Scientist: The target is a cupin type-2 domain-containing protein from Faecalibacillus intestinalis, or possibly one domain of it: MFETEDEDLKYTLKWLVPNSQKNDMEPIIITLQPGGQYKEDKPHEGEEFGYVLTGSIFLHLGDKKNKVRKGESFYFKPRANHYISNPGKNEAKVVWVSTPPMF

The starting nanobody, numbered sequentially along its chain, is: QVQLVESGGGLVQAGGSLRLSCAASGSISSFLFMGWYRQAPGKQRDFLAVIFSGGITEYADSVKGRFTISRDNAKNTAYLQMNSLKVEDTAVYYCAAVRLSRGIQTYWGQGTQVTVSS

Predicted complex (target, then binder):
Amino acid sequence: MFETEDEDLKYTLKWLVPNSQKNDMEPIIITLQPGGQYKEDKPHEGEEFGYVLTGSIFLHLGDKKNKVRKGESFYFKPRANHYISNPGKNEAKVVWVSTPPMF
Amino acid sequence: QVQLVESGGGLVQAGGSLRLSCAASGSISSFLFMGWYRQAPGKQRDFLAVIFSGGITEYADSVKGRFTISRDNAKNTAYLQMNSLKVEDTAVYYCAAVRLSRGIQTYWGQGTQVTVSS
């Protein structure tokens, strides 16, 4: 089982498929603590989607900021800087998939 | 059209155990993941556990070490083993499944009641 955490950005990331670098898709589950966020990624080709298991997050895509709540999903083509954040009081857990693998 | 049916709920004393089952009307191998949620009276539906098609699991902090999610592809069933139950675990427990097919498709069961008495 492969996991990492980032104390400064307040997240824990778990890869859901071993050797996902060899695949077209890279599914992860990320846990964002209150005030946490993932690192901001630069534009790239491909597609990303996510599903919020618990809590709420904001999806940042360029200048757009969209709230995604538990039980909701998101999808985008990452043609702008992008990341997710949790400014709330509760942890958030998100299933997040990138094509190609970018995590 | 996928249907999920929960079973195994009931009344149990604190400290006891229950095993919930979630039978799917079709193959569960097509789901990206299956999970369990619960809703106590007057509360929002809360995430408990998830299992992915590859067998990786994740849990809410409140149930880590007490609850275990598993699946049986041959029986098209997911399970939630609940140990060391507390009165605060009293809720309706829901099975959920998510599939990618022309978008993200989420399926919910009707729920099964679990009541934990002191």
């Amino acid at each position: 089982m492969f996991e990492t955490e980032d104390e400064d950005l307040k997240y824990t990331l778990k890869w859901l498929v071993p050797n996902s670098q060899k695949n077209d898709m890279e599914p992860i589950i990320i846990t964002l603590q209150p005030g946490g966020q993932y690192k901001e990624d630069k534009p790239h080709e491909g597609e990303e989607f996510g599903y919020v298991l618990t809590g709420s997050i904001f999806l940042h895509l360029g200048d757009k900021k969209n709230k995604v709540r538990k039980g909701e999903s998101f999808y985008f083509k990452p043609r702008a800087n992008h990341y997710i954040s949790n400014p709330g009081k509760n942890e958030a857990k998100v299933v997040w998939v990138s094509t190609p693998p970018m995590f | 059209q996928v249907q999920l049916v929960e079973s195994g709920g009931g009344l149990v004393q604190a400290g006891g155990s229950l095993r919930l089952s979630c039978a799917a009307s079709g193959s569960i191998s097509s789901f990206l993941f299956m999970g369990w949620y619960r809703q106590a009276p007057g509360k929002q539906r809360d995430f408990l556990a998830v299992i992915f098609s590859g067998g990786i699991t994740e849990y809410a902090d409140s149930v880590k070490g007490r609850f275990t999610i598993s699946r049986d592809n041959a029986k098209n069933t997911a399970y939630l083993q609940m140990n060391s139950l507390k009165v605060e675990d009293t809720a309706v427990y829901y099975c959920a499944a998510v599939r990618l097919s022309r978008g993200i498709q989420t399926y919910w069961g009707q729920g099964t009641q679990v009541t934990v008495s002191s």

Colleague: All structures and binding changes here are computed predictions, not measurements.

Scientist: The first variant is F33->K + I56->F. In the binder's CDR1, F33 rests against target Y51, L53 and V95, while I56 in CDR2 meets target K14 and L16.

Colleague: The modelled interface deteriorates sharply, and no reliable pose emerges. Burying a charged lysine in a largely nonpolar patch is probably costly, though the bulkier ring at 56 could also contribute.

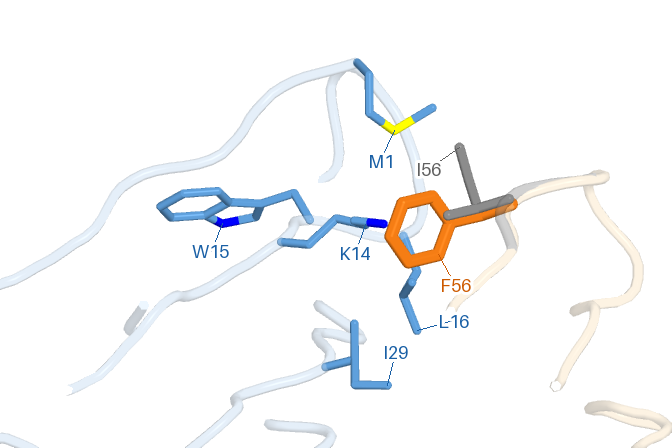
I56->F overlaid on the starting pose near target K14, W15 and L16, with the old side chain gray, the new one orange and target residues blue. Only one of the repeated predictions is pictured each time, with dashes for its possible hydrogen bonds; the text follows the consensus of the predictions, so the two can differ.

Scientist: What about E58->D + Y59->K in CDR2? E58 forms salt bridges with target K14 and K93 and touches I29, while Y59 only grazes K93.

Colleague: The pair is predicted to be neutral, so the starting design remains the current lead. Binder D58 keeps both salt bridges and the I29 contact, and K59 stays peripheral. A shorter acid can apparently still reach both lysines.

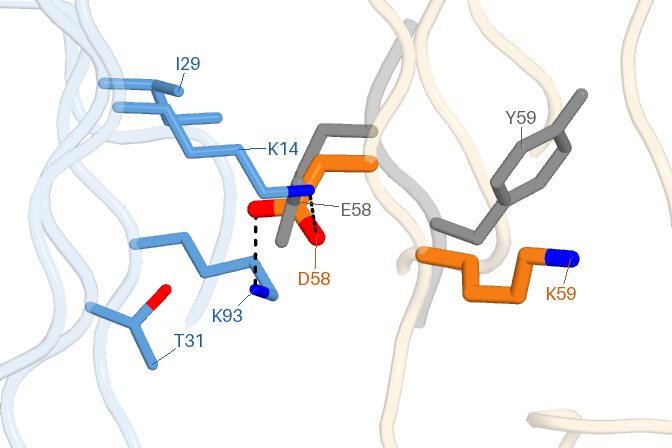
E58->D + Y59->K with target K14, I29 and K93.

Scientist: Next is F33->W + F52->S. F33 covers target Y51, L53 and V95, and F52 in CDR2 leans on target L16 and V95.

Colleague: This variant is much less likely to bind, by the model, which cannot place it confidently. Tryptophan may crowd one spot while serine leaves its hydrophobic neighbour uncovered. Either could be responsible.

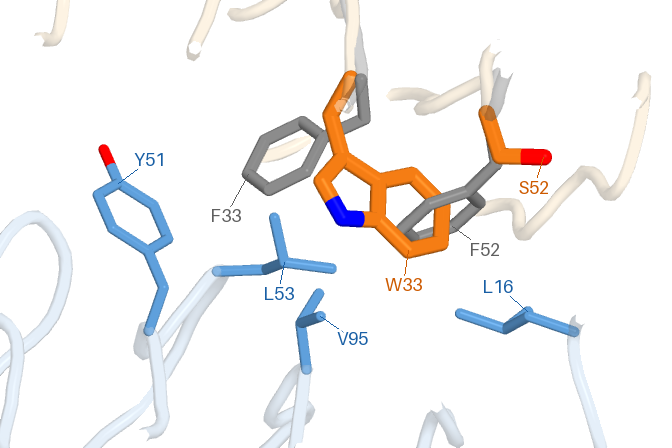
F33->W + F52->S overlaid on the starting pose beside target L16, Y51, L53 and V95.

Scientist: How does E58->D + L100->Y fare? E58 bridges target K14 and K93, and L100 in CDR3 lies against target F49.

Colleague: Predicted affinity increases, and this becomes the current lead. Binder D58 holds both salt bridges, and Y100 still contacts F49. Since the earlier variant with D58 is neutral, an aromatic ring meeting F49 is the likelier cause, though it is not tested alone.

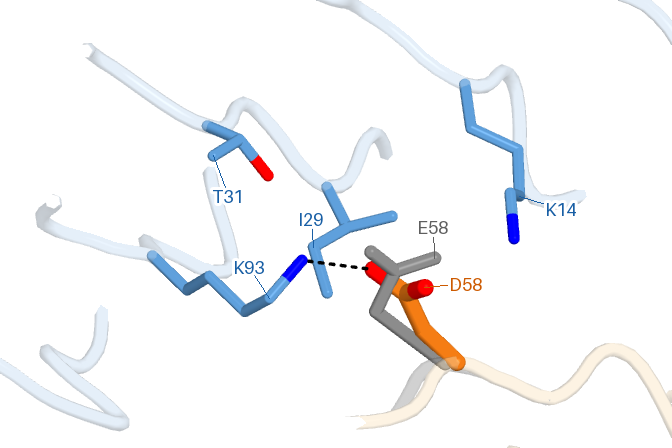
E58->D with target K14, I29, T31 and K93.

Scientist: From that lead, consider F52->Y + V98->W. F52 now touches target L16, I29 and V95, and V98 in CDR3 sits against target Y51.

Colleague: The combination is predicted to be strongly deleterious, with no dependable pose. Tyrosine may push a hydroxyl into nonpolar surroundings, and tryptophan may be too large for the space valine fills.

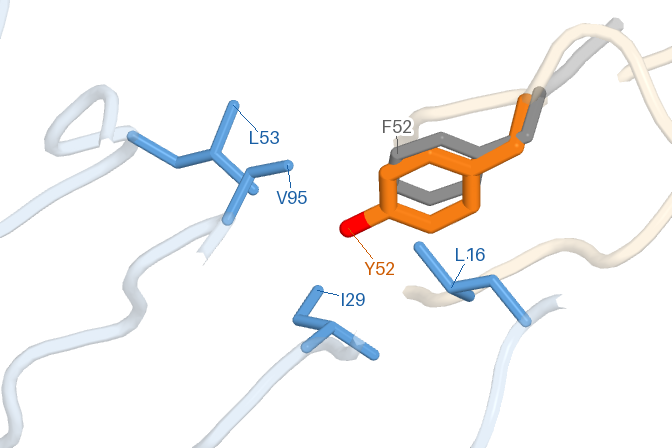
F52->Y overlaid on the lead's pose among target L16, I29, L53 and V95.

Scientist: And L32->N + T106->K? L32 in CDR1 contacts target F49, while T106 in CDR3 only brushes target Y51.

Colleague: Predicted affinity falls steeply, and the binder's placement becomes uncertain. Polar asparagine is plausibly a poor partner for the F49 ring, but the long, charged lysine may interfere too.

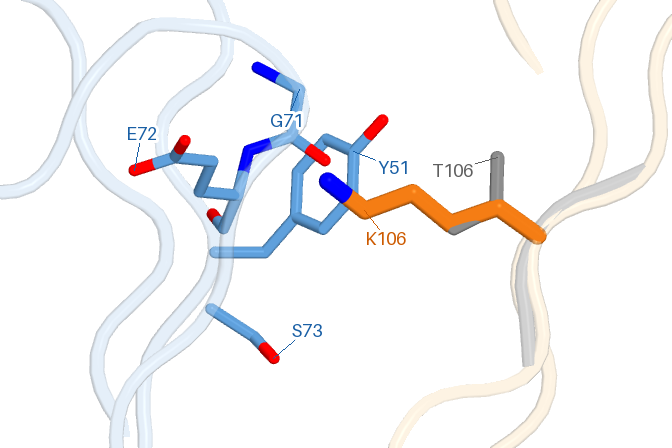
T106->K overlaid on the lead's pose near target Y51, E72 and S73.

Scientist: What happens with S30->G in CDR1 + Q105->P in CDR3? Neither original residue touches the target consistently.

Colleague: The modelled interface deteriorates badly, leaving no trustworthy pose. Contacts do not explain this. Glycine loosens a backbone and proline restricts it, so the loops carrying the contact residues may change shape.

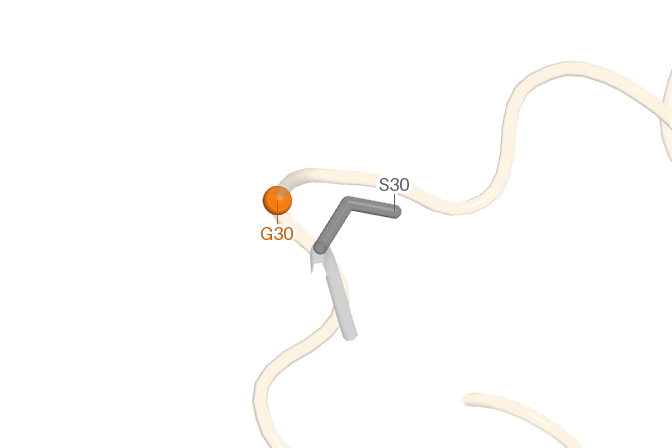
S30->G overlaid on the lead's pose, with no target residue near enough to draw.

Scientist: Take F33->W + I56->F. F33 lies on target Y51, L53 and V95, and in this lead I56 touches target M1 and L16.

Colleague: By the model, binding becomes far less likely, and no convincing complex forms. Both side chains grow, so crowding is a reasonable guess. Each also appears in an earlier unfavourable pair, so neither can be singled out.

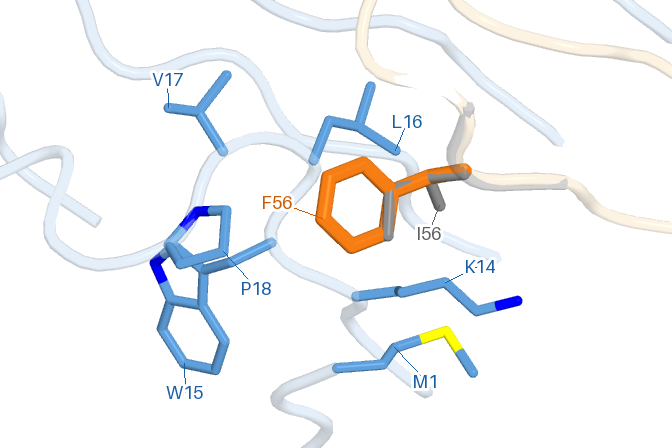
I56->F overlaid on the lead's pose near target M1, K14, W15 and L16.

Scientist: Then F52->L + Y100->F? Binder F52 contacts target L16, I29 and V95, and binder Y100 contacts target F49.

Colleague: The modelled interface improves greatly, making this the current lead. L52 keeps I29 and V95 but trades L16 for target P27, and F100 stays on F49. Binder L32 also gains target V95 and V97, and binder I56 regains target K14. The smaller leucine may let the surfaces settle closer, and losing the hydroxyl at 100 may suit a nonpolar site. Their shares cannot be separated.

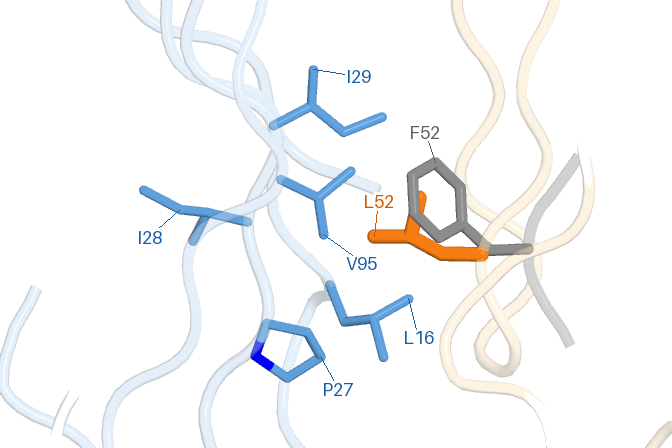
F52->L among target L16, P27, I28, I29 and V95.

Scientist: Building on that, what of F33->Y + V50->T? F33 meets target Y51, L53 and V95, and V50 in CDR2 also touches L53.

Colleague: Predicted affinity drops heavily, and the pose is no longer well defined. Both mutations put a hydroxyl near target L53, where it would probably lose water without finding a hydrogen-bond partner.

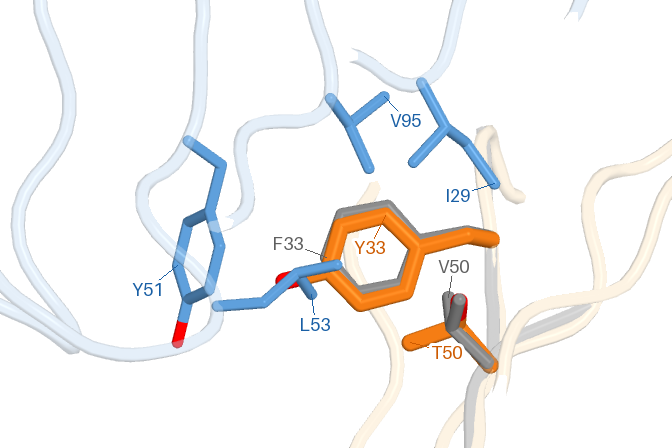
F33->Y + V50->T overlaid on the lead's pose by target I29, Y51, L53 and V95.

Scientist: Now L52->G + T106->E. L52 nestles against target P27, I29 and V95, while T106 hardly reaches target Y51.

Colleague: This is predicted to be highly deleterious, and the model settles on no clear pose. Glycine removes the side chain from a hydrophobic cluster, probably leaving a gap. The new charge at 106 may add to the damage.

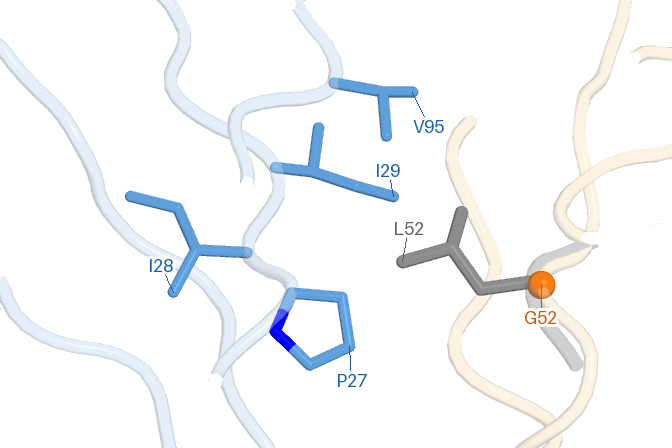
L52->G overlaid on the lead's pose beside target P27, I28, I29 and V95.

Scientist: How about V50->L + D58->E? V50 touches target L53, and D58 lies against target K14, I29 and K93, forming salt bridges with both lysines.

Colleague: The variant is far less likely to bind, by the model, and lacks a reliable pose. Leucine may overfill the space beside L53. Glutamate makes both bridges in the starting design, but it might fit this lead less well.

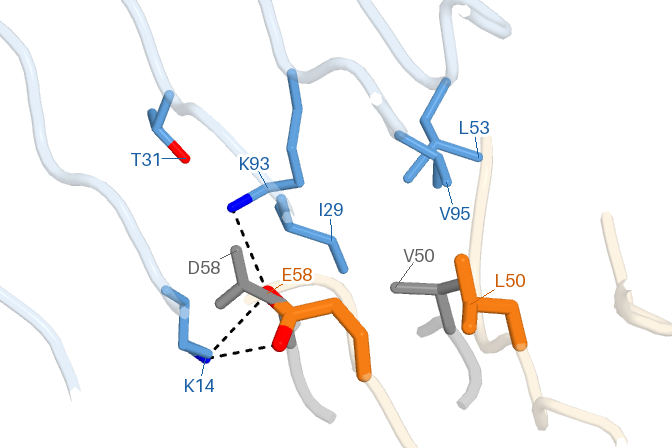
V50->L + D58->E with target K14, I29, L53 and K93.

Scientist: Consider L32->I + G54->T. L32 now contacts target P27, F49, V95 and V97, and G54 in CDR2 scarcely meets target L16.

Colleague: The pair is predicted to be beneficial and becomes the current lead. Binder I32 keeps P27 and F49 but gives up both valines, while binder T54 gains packing against L16 and P27. Threonine may fill space that glycine leaves empty, although isoleucine could also help despite its fewer contacts.

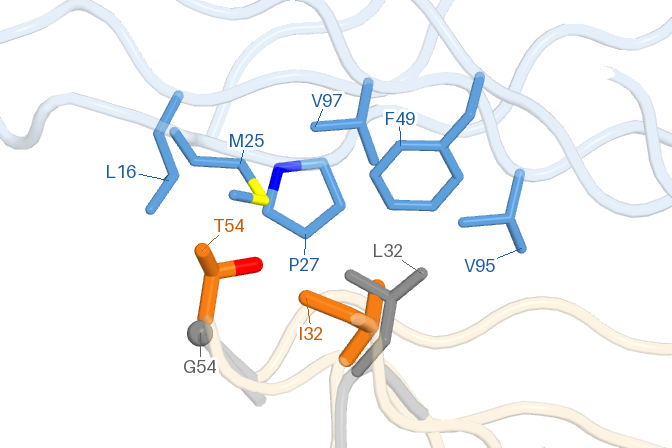
L32->I + G54->T with target L16, P27, F49, V95 and V97.

Scientist: From there, what does T57->Y + T106->V do? T57 in CDR2 makes a backbone hydrogen bond to target K14, and T106 skims target Y51.

Colleague: Predicted affinity is essentially unchanged, so the lead stays. Binder Y57 keeps the hydrogen bond, which needs no particular side chain, and reaches target M1, while V106 packs against Y51. However, binder I32 loses target P27, and binder D46 loses its salt bridge to target K70. The gains and losses may cancel.

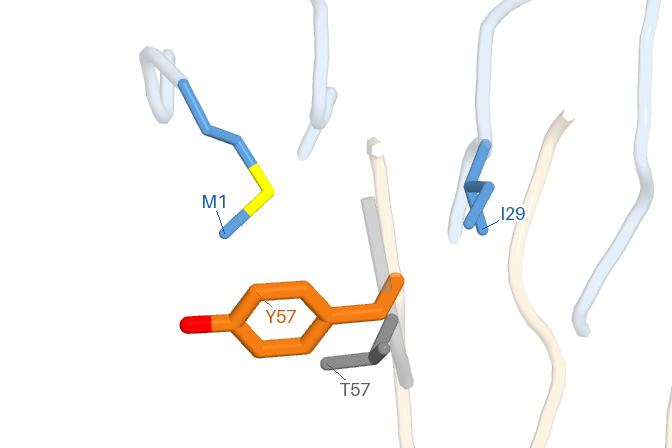
T57->Y near target M1 and I29.

Scientist: What about D58->E + F100->L? D58 pairs with target K14 and K93 and touches I29, and F100 now contacts target M25, F49 and Y75.

Colleague: The modelled interface deteriorates severely, with no credible pose. Both mutations restore starting residues, so their effect apparently depends on the rest of the binder. Leucine may cover this patch less well than a ring, and the longer acid may no longer sit comfortably.

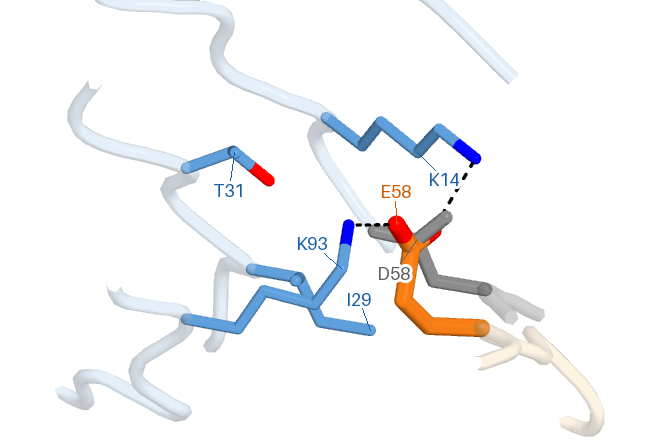
D58->E with target K14, I29, T31 and K93.

Scientist: And F33->Y + F100->L? F33 rests on target Y51, L53 and V95, and F100 on target M25, F49 and Y75.

Colleague: Binding is much less likely, by the model, and the docking is uncertain. One hydrophobic contact gains a hydroxyl while another loses its ring, and either could upset the fit.

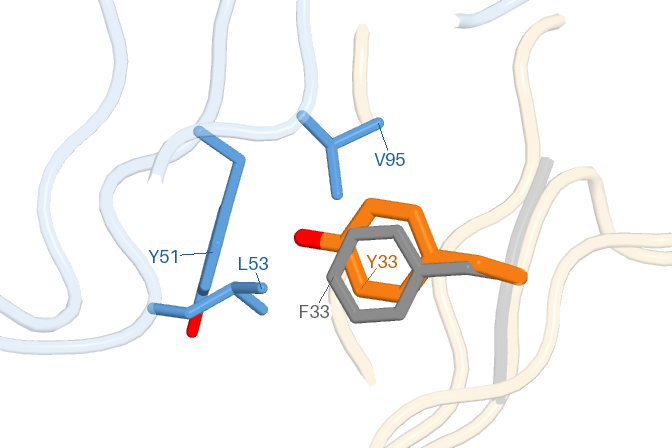
F33->Y overlaid on the lead's pose against target Y51, L53 and V95.

Scientist: Next comes F33->A + I56->V. F33 spans target Y51, L53 and V95, and I56 now reaches target M1, K14, W15, L16 and I29.

Colleague: Predicted affinity decreases greatly, though a pose remains. Binder A33 keeps only V95, and V56 loses I29. Binder V50 picks up I29 and binder D58 hydrogen-bonds to target T31, but framework Q44 and D46 lose their hydrogen bond and salt bridge to target K70. Shrinking both side chains probably sacrifices packing and shifts the binder.

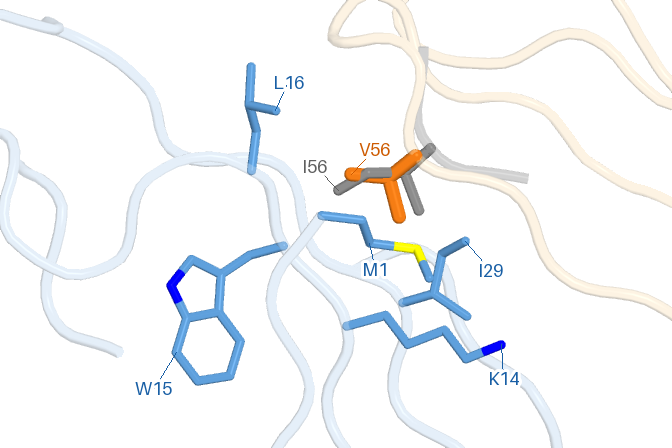
I56->V beside target M1, K14, W15, L16 and I29.

Scientist: What do you see for F33->Y + F100->I? The first phenylalanine contacts target Y51, L53 and V95, and the second target M25, F49 and Y75.

Colleague: These are predicted to be very deleterious together, and no firm pose results. Isoleucine may be a poor substitute for a flat ring, but tyrosine at 33 accompanies a large loss wherever it appears, so it could be the cause instead.

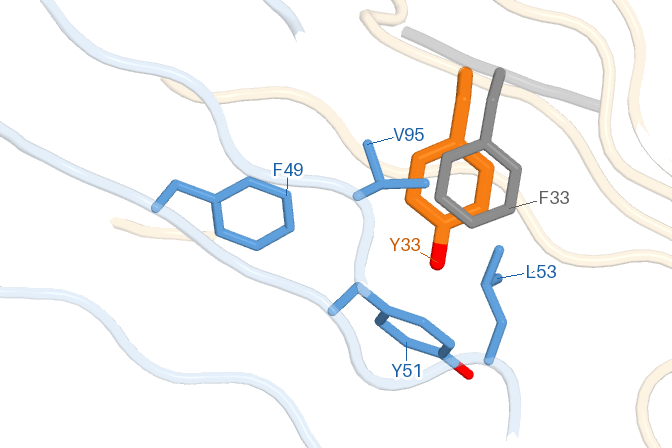
F33->Y with target F49, Y51, L53 and V95.

Scientist: How does V98->T + I104->F fare in CDR3? V98 touches target Y51, and I104 lies against target F49 and S73.

Colleague: The modelled interface deteriorates markedly, and the binder has no assured position. Threonine keeps valine's shape but adds polarity, while phenylalanine adds bulk that may not fit. Either might disturb the packing on these target strands.

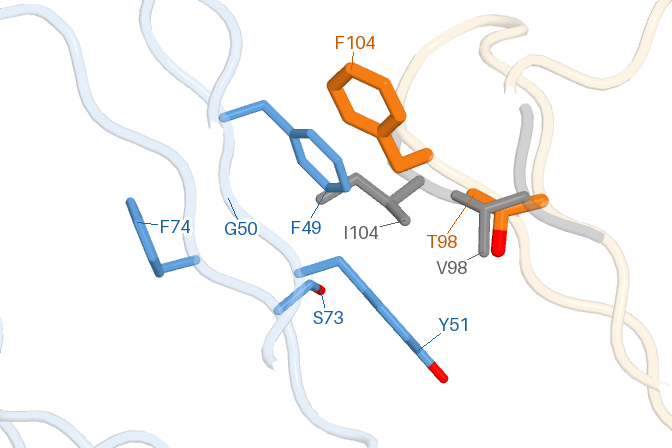
V98->T + I104->F near target F49, Y51 and S73.

Scientist: Which design comes out best overall?

Colleague: The current lead, which carries L32->I + F52->L + G54->T + E58->D + L100->F. It has a confidently modelled interface and is far more likely to bind than the start, by the model: QVQLVESGGGLVQAGGSLRLSCAASGSISSFIFMGWYRQAPGKQRDFLAVILSTGITDYADSVKGRFTISRDNAKNTAYLQMNSLKVEDTAVYYCAAVRFSRGIQTYWGQGTQVTVSS

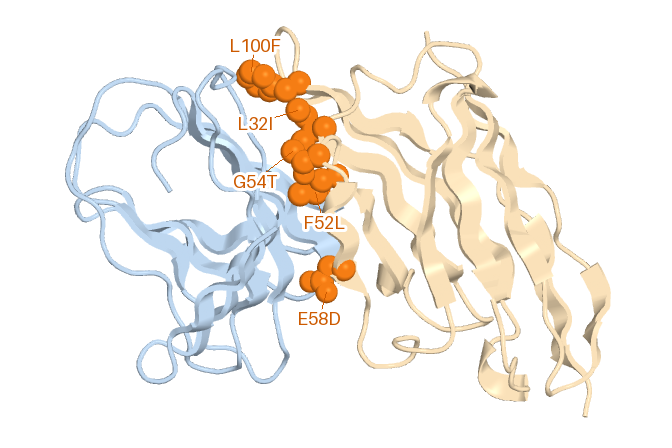
The whole final complex, with the target pale blue, the binder pale orange and side chains that differ from the start as orange spheres.

Scientist: So what does this target want from a binder?

Colleague: The predictions favour closely fitted hydrophobic side chains across its strands. At binder position 33, they favour phenylalanine against target Y51, L53 and V95, since every variant replacing it fares much worse. They also favour phenylalanine at 100 against target M25, F49 and Y75, and leucine at 52 against target P27, I28, I29 and V95. Aliphatic binder residues I32, V50, I56, V98 and I104 complete the surface, with binder T54 covering target L16 and P27 and framework F47 meeting target L53, T54 and K93.

Polar contacts surround that core. An acid at binder position 58, aspartate in the best design, bridges target K14 and K93, and the backbone at 57 also bonds to K14. Framework Q44, R45 and D46 engage target K70, and framework Y37 hydrogen-bonds to the backbone of target L53.

The predictions argue against adding charges or hydroxyls to the hydrophobic core, enlarging side chains at 33, 50, 56, 98 or 104, and stripping down those at 33 or 52. Glycine and proline substitutions in the loops deserve caution even away from the target. Because the mutations all come in pairs, these preferences are inferences from combined effects.